Q: What surface does the binder cover on this target, a ribbon-helix-helix domain-containing protein from Nisaea sp.?

The target sequence is MPQMQSRDRSRKNVFVGPRRTSVSLEIQVWDALDDVCFREEVTLDEICSDINRRRLSSSMSSSLRMFLLIYYRYMAEVLQRQRRTRPSGLAQRRQTLFPSAYDVALDRFAAEQRAHLDKA

The starting 72-residue minibinder is RRRRRRDDDDDEDERRRRRRWRRNDLTIIIKRLRRLVLAVLDDVRDDDDELLKERIEQALEVLEAILEAMQQ

The predicted pose of the binder on its target:
Amino acid sequence: MPQMQSRDRSRKNVFVGPRRTSVSLEIQVWDALDDVCFREEVTLDEICSDINRRRLSSSMSSSLRMFLLIYYRYMAEVLQRQRRTRPSGLAQRRQTLFPSAYDVALDRFAAEQRAHLDKA
Amino acid sequence: RRRRRRDDDDDEDERRRRRRWRRNDLTIIIKRLRRLVLAVLDDVRDDDDELLKERIEQALEVLEAILEAMQQ
Repeated sequence: MPQMQSRDRSRKNVFVGPRRTSVSLEIQVWDALDDVCFREEVTLDEICSDINRRRLSSSMSSSLRMFLLIYYRYMAEVLQRQRRTRPSGLAQRRQTLFPSAYDVALDRFAAEQRAHLDKA
Repeated sequence: RRRRRRDDDDDEDERRRRRRWRRNDLTIIIKRLRRLVLAVLDDVRDDDDELLKERIEQALEVLEAILEAMQQ
């Protein structure tokens, strides 16, 4: 039984704006980013760019982790609510009414960055 | 002529099937959130800021609430 699984990290070069930046994150965090790319049809570079434009005092690594936590928490809450209410009509209108979960998580991340800085 | 992929992957095209069923994946999302929280929590004691810690605590609360509801 490998007891060092939670400390395994991987380093990847990603674009942050016009610059290539080396980011080191846990393997589980990279897996989550890949999952978001699949579900939201965005690229890793797009996620990194969107986060970089909105982060203020948080490091890039911390910002990516915060975004992912916000994203999956929101997805879980939405899916839990749908399971309880059976949203038959909502399934047909999801593409025309609201932004994706990706956009919601970006907006919440940005709002928290601004609120934290204002309270300093 | 057989041209099997000998990768130790599950089935071929498993990824395509999961894409078709992504709308009914609360369990998958919960498992991913749990794995993410555990990985980040193991690293949080270094120099993480207060916002990250708040996100972790909120994620744990959501996990507990949903898991409890699913076990009814």

A: A mostly helical face. The binder's second and third helices lie across the target's Met66, Leu68, Leu69, Ile70, Tyr72, Met75, Ala76 and Leu79, a largely nonpolar patch bordered by charged residues. Structures and outcomes here are all computed, with no binding measured. Each round alters the template, meaning the best binder so far.

Q: What does Gln58→Arg do in the binder's third helix?

A: Predicted affinity falls. Gln58 lies against the target's Arg73 and hydrogen-bonds to it, whereas arginine finds no lasting partner. A neutral amide probably suits that positive neighbor better. The template keeps glutamine.

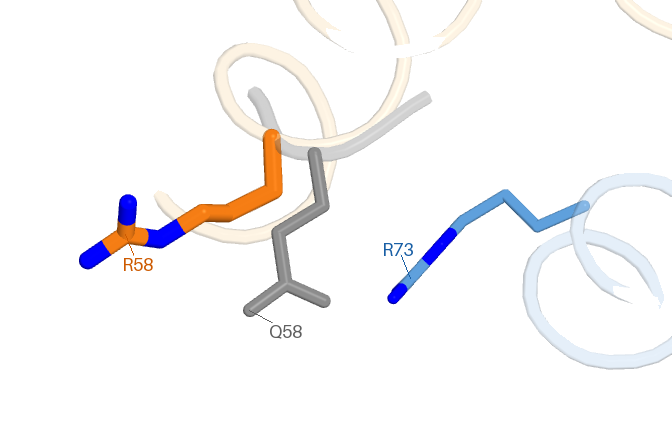
Gln58→Arg near the target's Arg73, with the old side chain gray, the new one orange and target residues blue. The close-ups each come from a single predicted structure, whose polar contacts are dashed; the text goes by what most predictions agree on, which may be fewer bonds.

Q: And Arg19→Met, in the first helix?

A: Predicted affinity is essentially unchanged. Neither side chain touches the target consistently, so the interface has little to gain or lose. Arg19 stays.

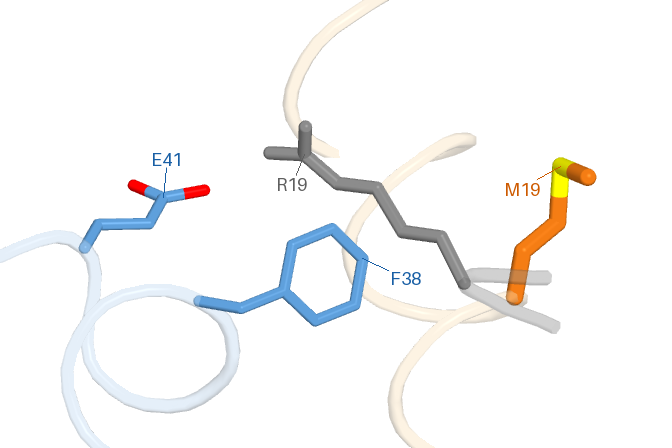
Arg19→Met, shown with the target's Phe38 and Glu41.

Q: What about Arg19→Tyr + Asp42→Pro?

A: Predicted affinity holds about level. Tyr19 makes no regular contact either. In the binder's second helix, Asp42 hydrogen-bonds to the target's Ser6; proline instead rests against the target's Arg7, and the binder shifts position. That hydrogen bond seems dispensable, but neither replacement is adopted.

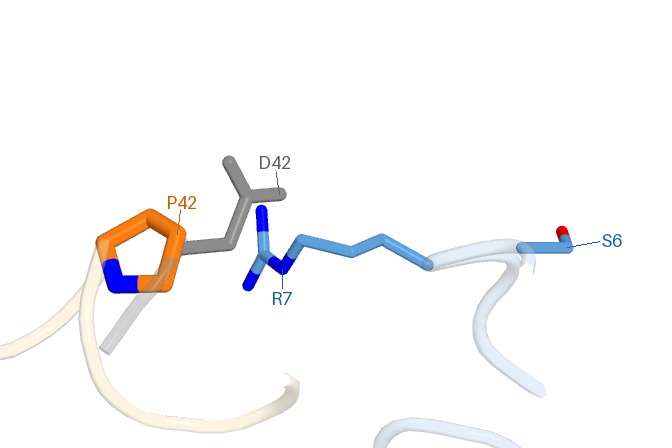
Asp42→Pro beside the target's Ser6 and Arg7.

Q: How does Leu51→Met fare, in the third helix?

A: It brings a predicted gain. Leucine packs against the target's Met66 and His116; the longer, more flexible methionine keeps those contacts and also reaches its Glu112 and Gln113. The binder's Arg55 is also no longer close to the target's like-charged Arg73. Better filling of this site is a plausible cause, and Met51 joins the template.

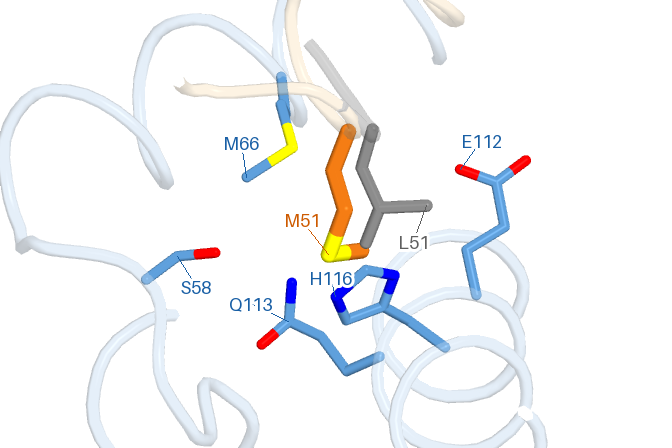
Leu51→Met among the target's Ser58, Met66, Glu112, Gln113 and His116.

Q: What follows from Ala69→Glu, near the end of that helix?

A: Predicted affinity rises. Alanine only grazes the target's Gln80. Glutamate hydrogen-bonds to it and forms a salt bridge with the target's Arg84, so its length and negative charge appear to suit this polar rim. Glu69 is carried forward.

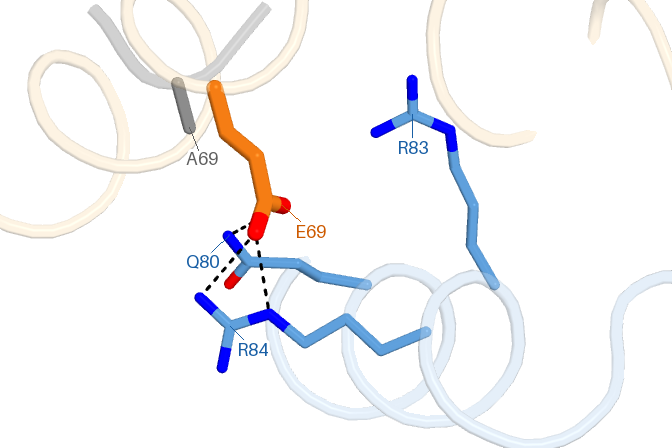
Ala69→Glu with the target's Gln80, Arg83 and Arg84.

Q: And Leu52→Asn?

A: The predicted loss is large. Leu52, in the third helix, nestles against the target's Arg65 and Met66. Asparagine gives up that packing for a hydrogen bond to the target's Ser62, apparently a poor substitute for nonpolar contact. Leucine remains.

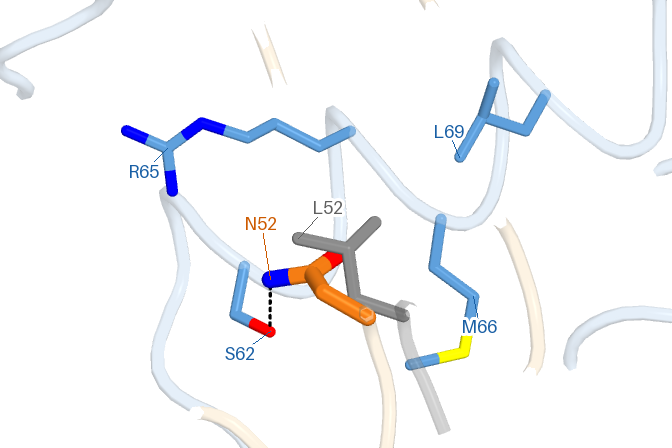
Leu52→Asn near the target's Ser62, Arg65, Met66 and Leu69.

Q: What happens with Arg55→Tyr + Glu69→Ile?

A: Predicted affinity falls sharply. Arg55, in the third helix, stretches over the target's Met66, Leu69 and Ile70 to a salt bridge with Glu112. Tyrosine keeps Ile70 and hydrogen-bonds to Glu112, but leaves Met66 and Leu69. Meanwhile the binder's Ile69 cannot make glutamate's bonds to the target's Gln80 and Arg84. Either change could be responsible, and both are dropped.

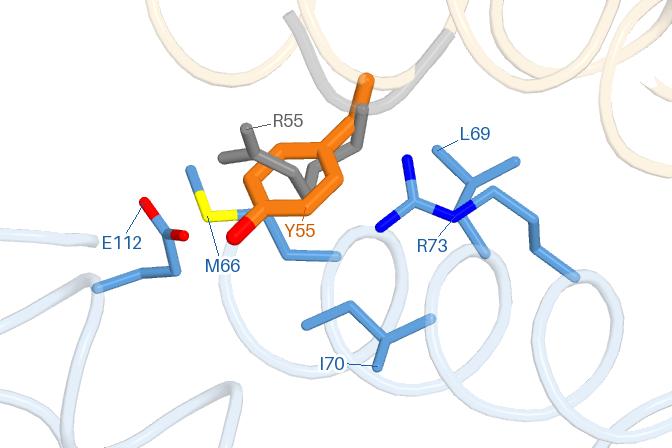
Arg55→Tyr with the target's Met66, Leu69, Ile70, Arg73 and Glu112.

Q: What does Met51→Leu do now?

A: Predicted affinity is much lower. Leucine touches the target's Met66, Gln113 and His116 but not Glu112, and the binder's Arg55 again sits near the target's Arg73. Some polar contacts rearrange too. The comparison favors methionine in both directions, perhaps for its reach, so Met51 stays.

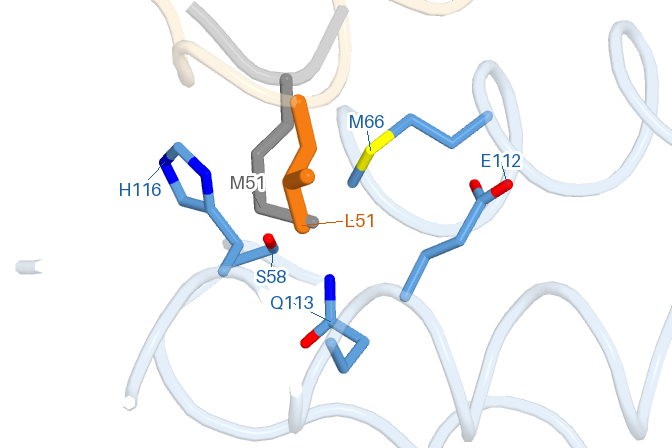
Met51→Leu amid the target's Ser58, Met66, Glu112, Gln113 and His116.

Q: How about Asp49→Gln + Glu69→Ile?

A: A large predicted loss results. Asp49, in the loop before the third helix, hydrogen-bonds to the target's Ser62, while glutamine has no stable contact. The binder's Ile69 packs on the target's Gln80 but offers no charge to Arg84, and the whole binder shifts. Both rounds with Ile69 fare badly, though neither isolates it. The template is unchanged.

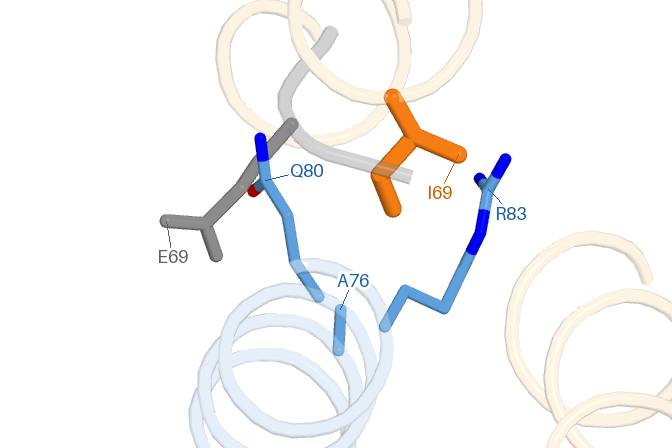
Glu69→Ile with the target's Ala76, Gln80 and Arg83, the old binder laid onto the new pose.

Q: And Ile56→Gln + Ala65→Pro, both in the third helix?

A: Predicted affinity drops steeply. Isoleucine and glutamine alike only brush the target's Leu69, and proline loses alanine's faint touch on the target's Gln80. Such small differences hardly explain the result. Proline may distort the helix, and the binder's neighboring Ile66 does lose the target's Ala76, but glutamine could also weaken the binder's own packing. Neither is kept.

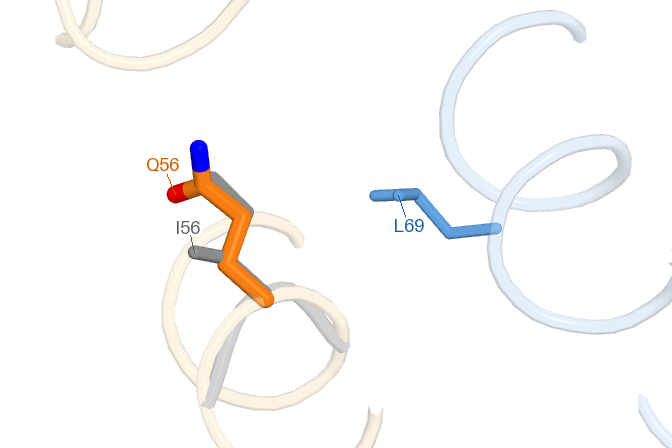
Ile56→Gln beside the target's Leu69.

Q: What comes of Glu54→Val?

A: Predicted affinity is far lower. Glu54, in the third helix, has only marginal contact with the target's Lys119, and valine has none that persists. The binder's Arg55 also comes close to the target's Arg73. Lost charge attraction or valine's weaker preference for helices may contribute, but the contacts do not account for so large an effect. Glu54 is retained.

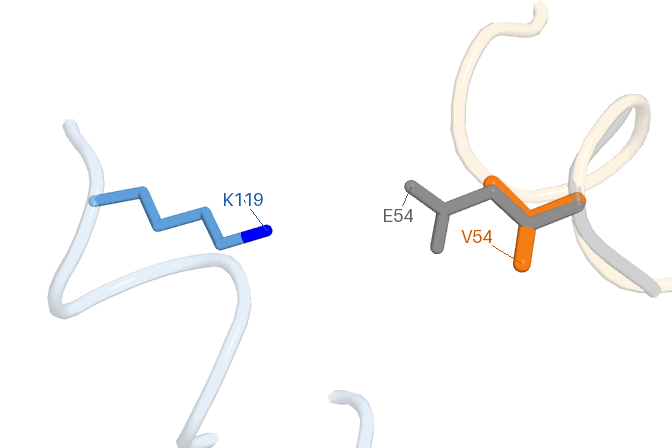
Glu54→Val near the target's Lys119.

Q: What about Arg55→Thr + Ile56→Val?

A: Predicted affinity is higher. Threonine still packs on the target's Met66, Leu69 and Ile70, though the salt bridge to Glu112 is gone, and valine skims Leu69 as isoleucine does. Elsewhere, the binder's Met51 loses the target's Glu112, its Leu33 gains the target's Leu69, and its Arg23 and Asn24 hydrogen-bond to the target's Arg39. A compact, neutral residue may suit this nonpolar spot near the target's Arg73, but the credit belongs to the pair. Both enter the template.

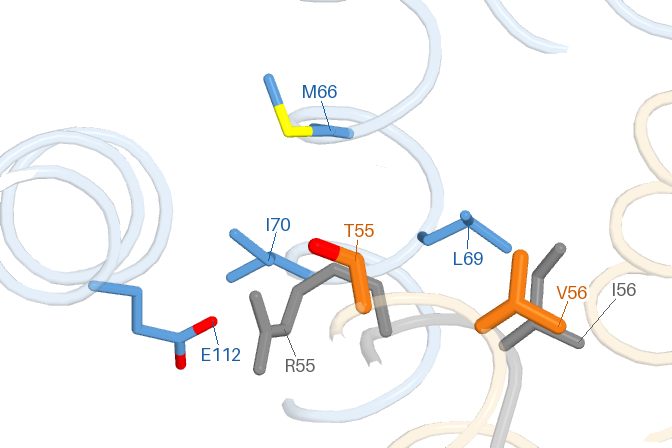
Arg55→Thr + Ile56→Val with the target's Met66, Leu69, Ile70 and Glu112.

Q: And Asp43→Ala, in the second helix?

A: The predicted loss is severe. Asp43 forms salt bridges with the target's Arg9 and Arg65, despite lying near the target's like-charged Glu26. With alanine, the binder can no longer be placed reliably on the target, which suggests that this carboxylate anchors it. Asp43 stays.

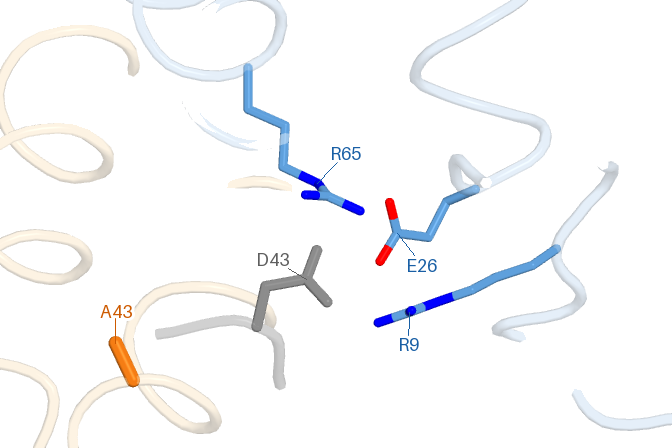
Asp43→Ala with the target's Arg9, Glu26 and Arg65, the variant laid onto the earlier design's pose.

Q: How does Arg32→Ile + Gln58→Arg turn out?

A: Predicted affinity is about the same. In the second helix, isoleucine keeps arginine's packing on the target's Tyr72, losing both the salt bridges to its Asp31 and Asp35 and the unfavorable closeness to its Arg39. The binder's Arg58 trades a hydrogen bond with the target's Arg73 for like-charge proximity, but now forms a salt bridge with the target's Glu112. These effects may cancel. The template stands.

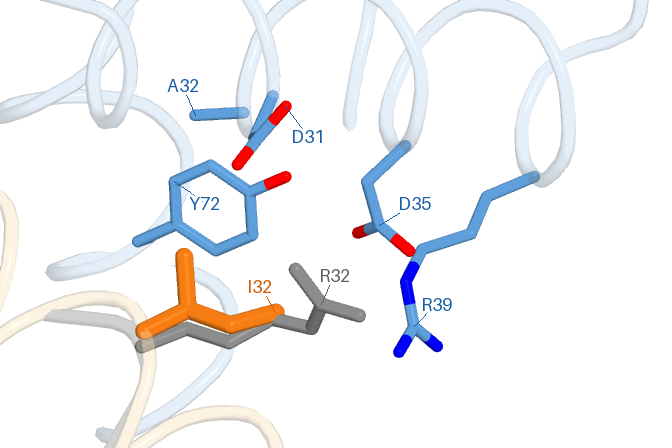
Arg32→Ile among the target's Asp31, Ala32, Asp35, Arg39 and Tyr72.

Q: What of Asp42→Ala + Asp43→Ala?

A: Predicted affinity falls a long way. In this template Asp42 forms a salt bridge with the target's Arg7, so the pair strips the acids facing its Arg7, Arg9 and Arg65, and no dependable binding arrangement emerges. Asp43→Ala has that effect alone, so this says little about Asp42. Both aspartates remain.

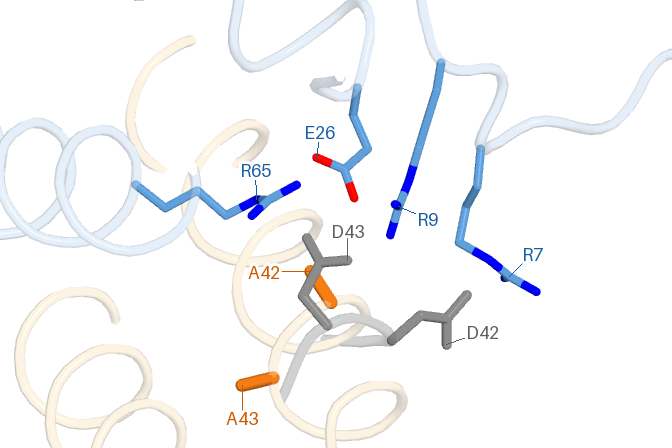
Asp42→Ala + Asp43→Ala with the target's Arg7, Arg9, Glu26 and Arg65, the variant laid onto the earlier design's pose.

Q: And Arg23→Ser, in the first helix?

A: There is no clear change in predicted affinity. Arg23 leans on the target's Phe38 and makes a backbone hydrogen bond with its Arg39; serine maintains neither. These contacts seem to contribute little, though the template keeps arginine.

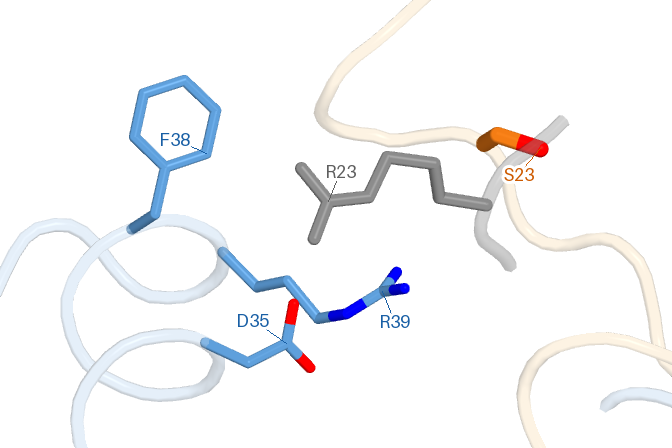
Arg23→Ser near the target's Asp35, Phe38 and Arg39.

Q: What does Arg19→Val + Gln58→Arg do?

A: Predicted affinity scarcely moves. Val19 has no sustained contact, like every residue tried there. Arg58 again sits by the target's Arg73 and pairs with its Glu112. With the binder's Arg55 gone, that acid may be free to offset the repulsion, which could explain why Arg58 incurs a predicted loss only in the starting design. Neither replacement is taken up.

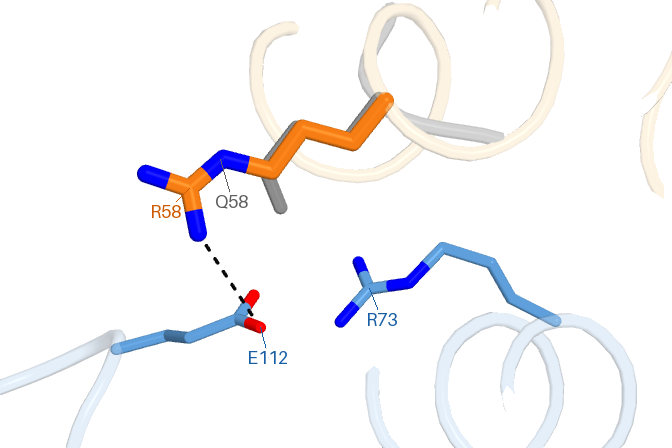
Gln58→Arg with the target's Arg73 and Glu112.

Q: Which design is best overall?

A: The one carrying Leu51→Met + Arg55→Thr + Ile56→Val + Ala69→Glu, all in the third helix. Its predicted affinity is much higher than the starting design's, and its interface is modelled with confidence.

Its sequence is RRRRRRDDDDDEDERRRRRRWRRNDLTIIIKRLRRLVLAVLDDVRDDDDEMLKETVEQALEVLEAILEEMQQ

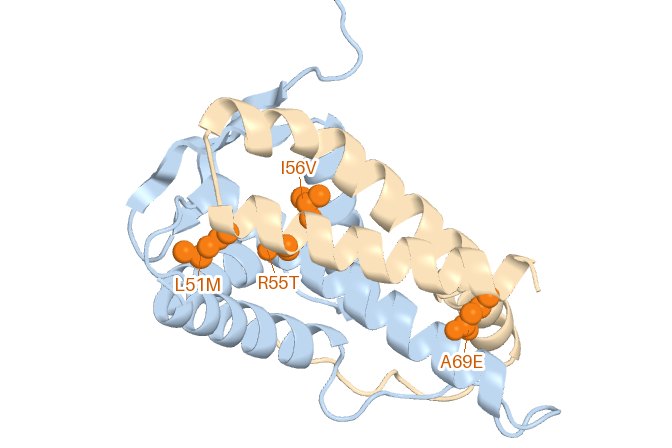
The whole final complex, with the target pale blue, the binder pale orange and side chains that differ from the start as orange spheres.

Q: So what does this target want from a binder?

A: The predictions favor a nonpolar center with acids at its edges. The binder's Leu26, Ile29, Leu33, Leu36, Val62 and Ile66 cover the central helical face, although no round tests them. Leu52 supplies nonpolar packing against the target's Arg65 and Met66, and flexible Met51 reaches from the target's Met66 to Gln113 and His116. Compact Thr55 with Val56 is favored as a pair, and neutral Gln58 suits the target's Arg73.

At the edges, the predictions favor the binder's Asp43 facing the target's Arg9 and Arg65, and its Glu69 facing the target's Gln80 and Arg84. Glu54, near the target's Lys119, is worth keeping, as is Asp49 on less direct evidence. Binder positions 19 and 23 appear tolerant.

The predictions argue against removing the acid at binder position 43, or placing asparagine at 52, leucine at 51 or valine at 54. They also suggest caution with proline inside the third helix, and with positive charge beside the target's Arg73 unless an acid is within reach.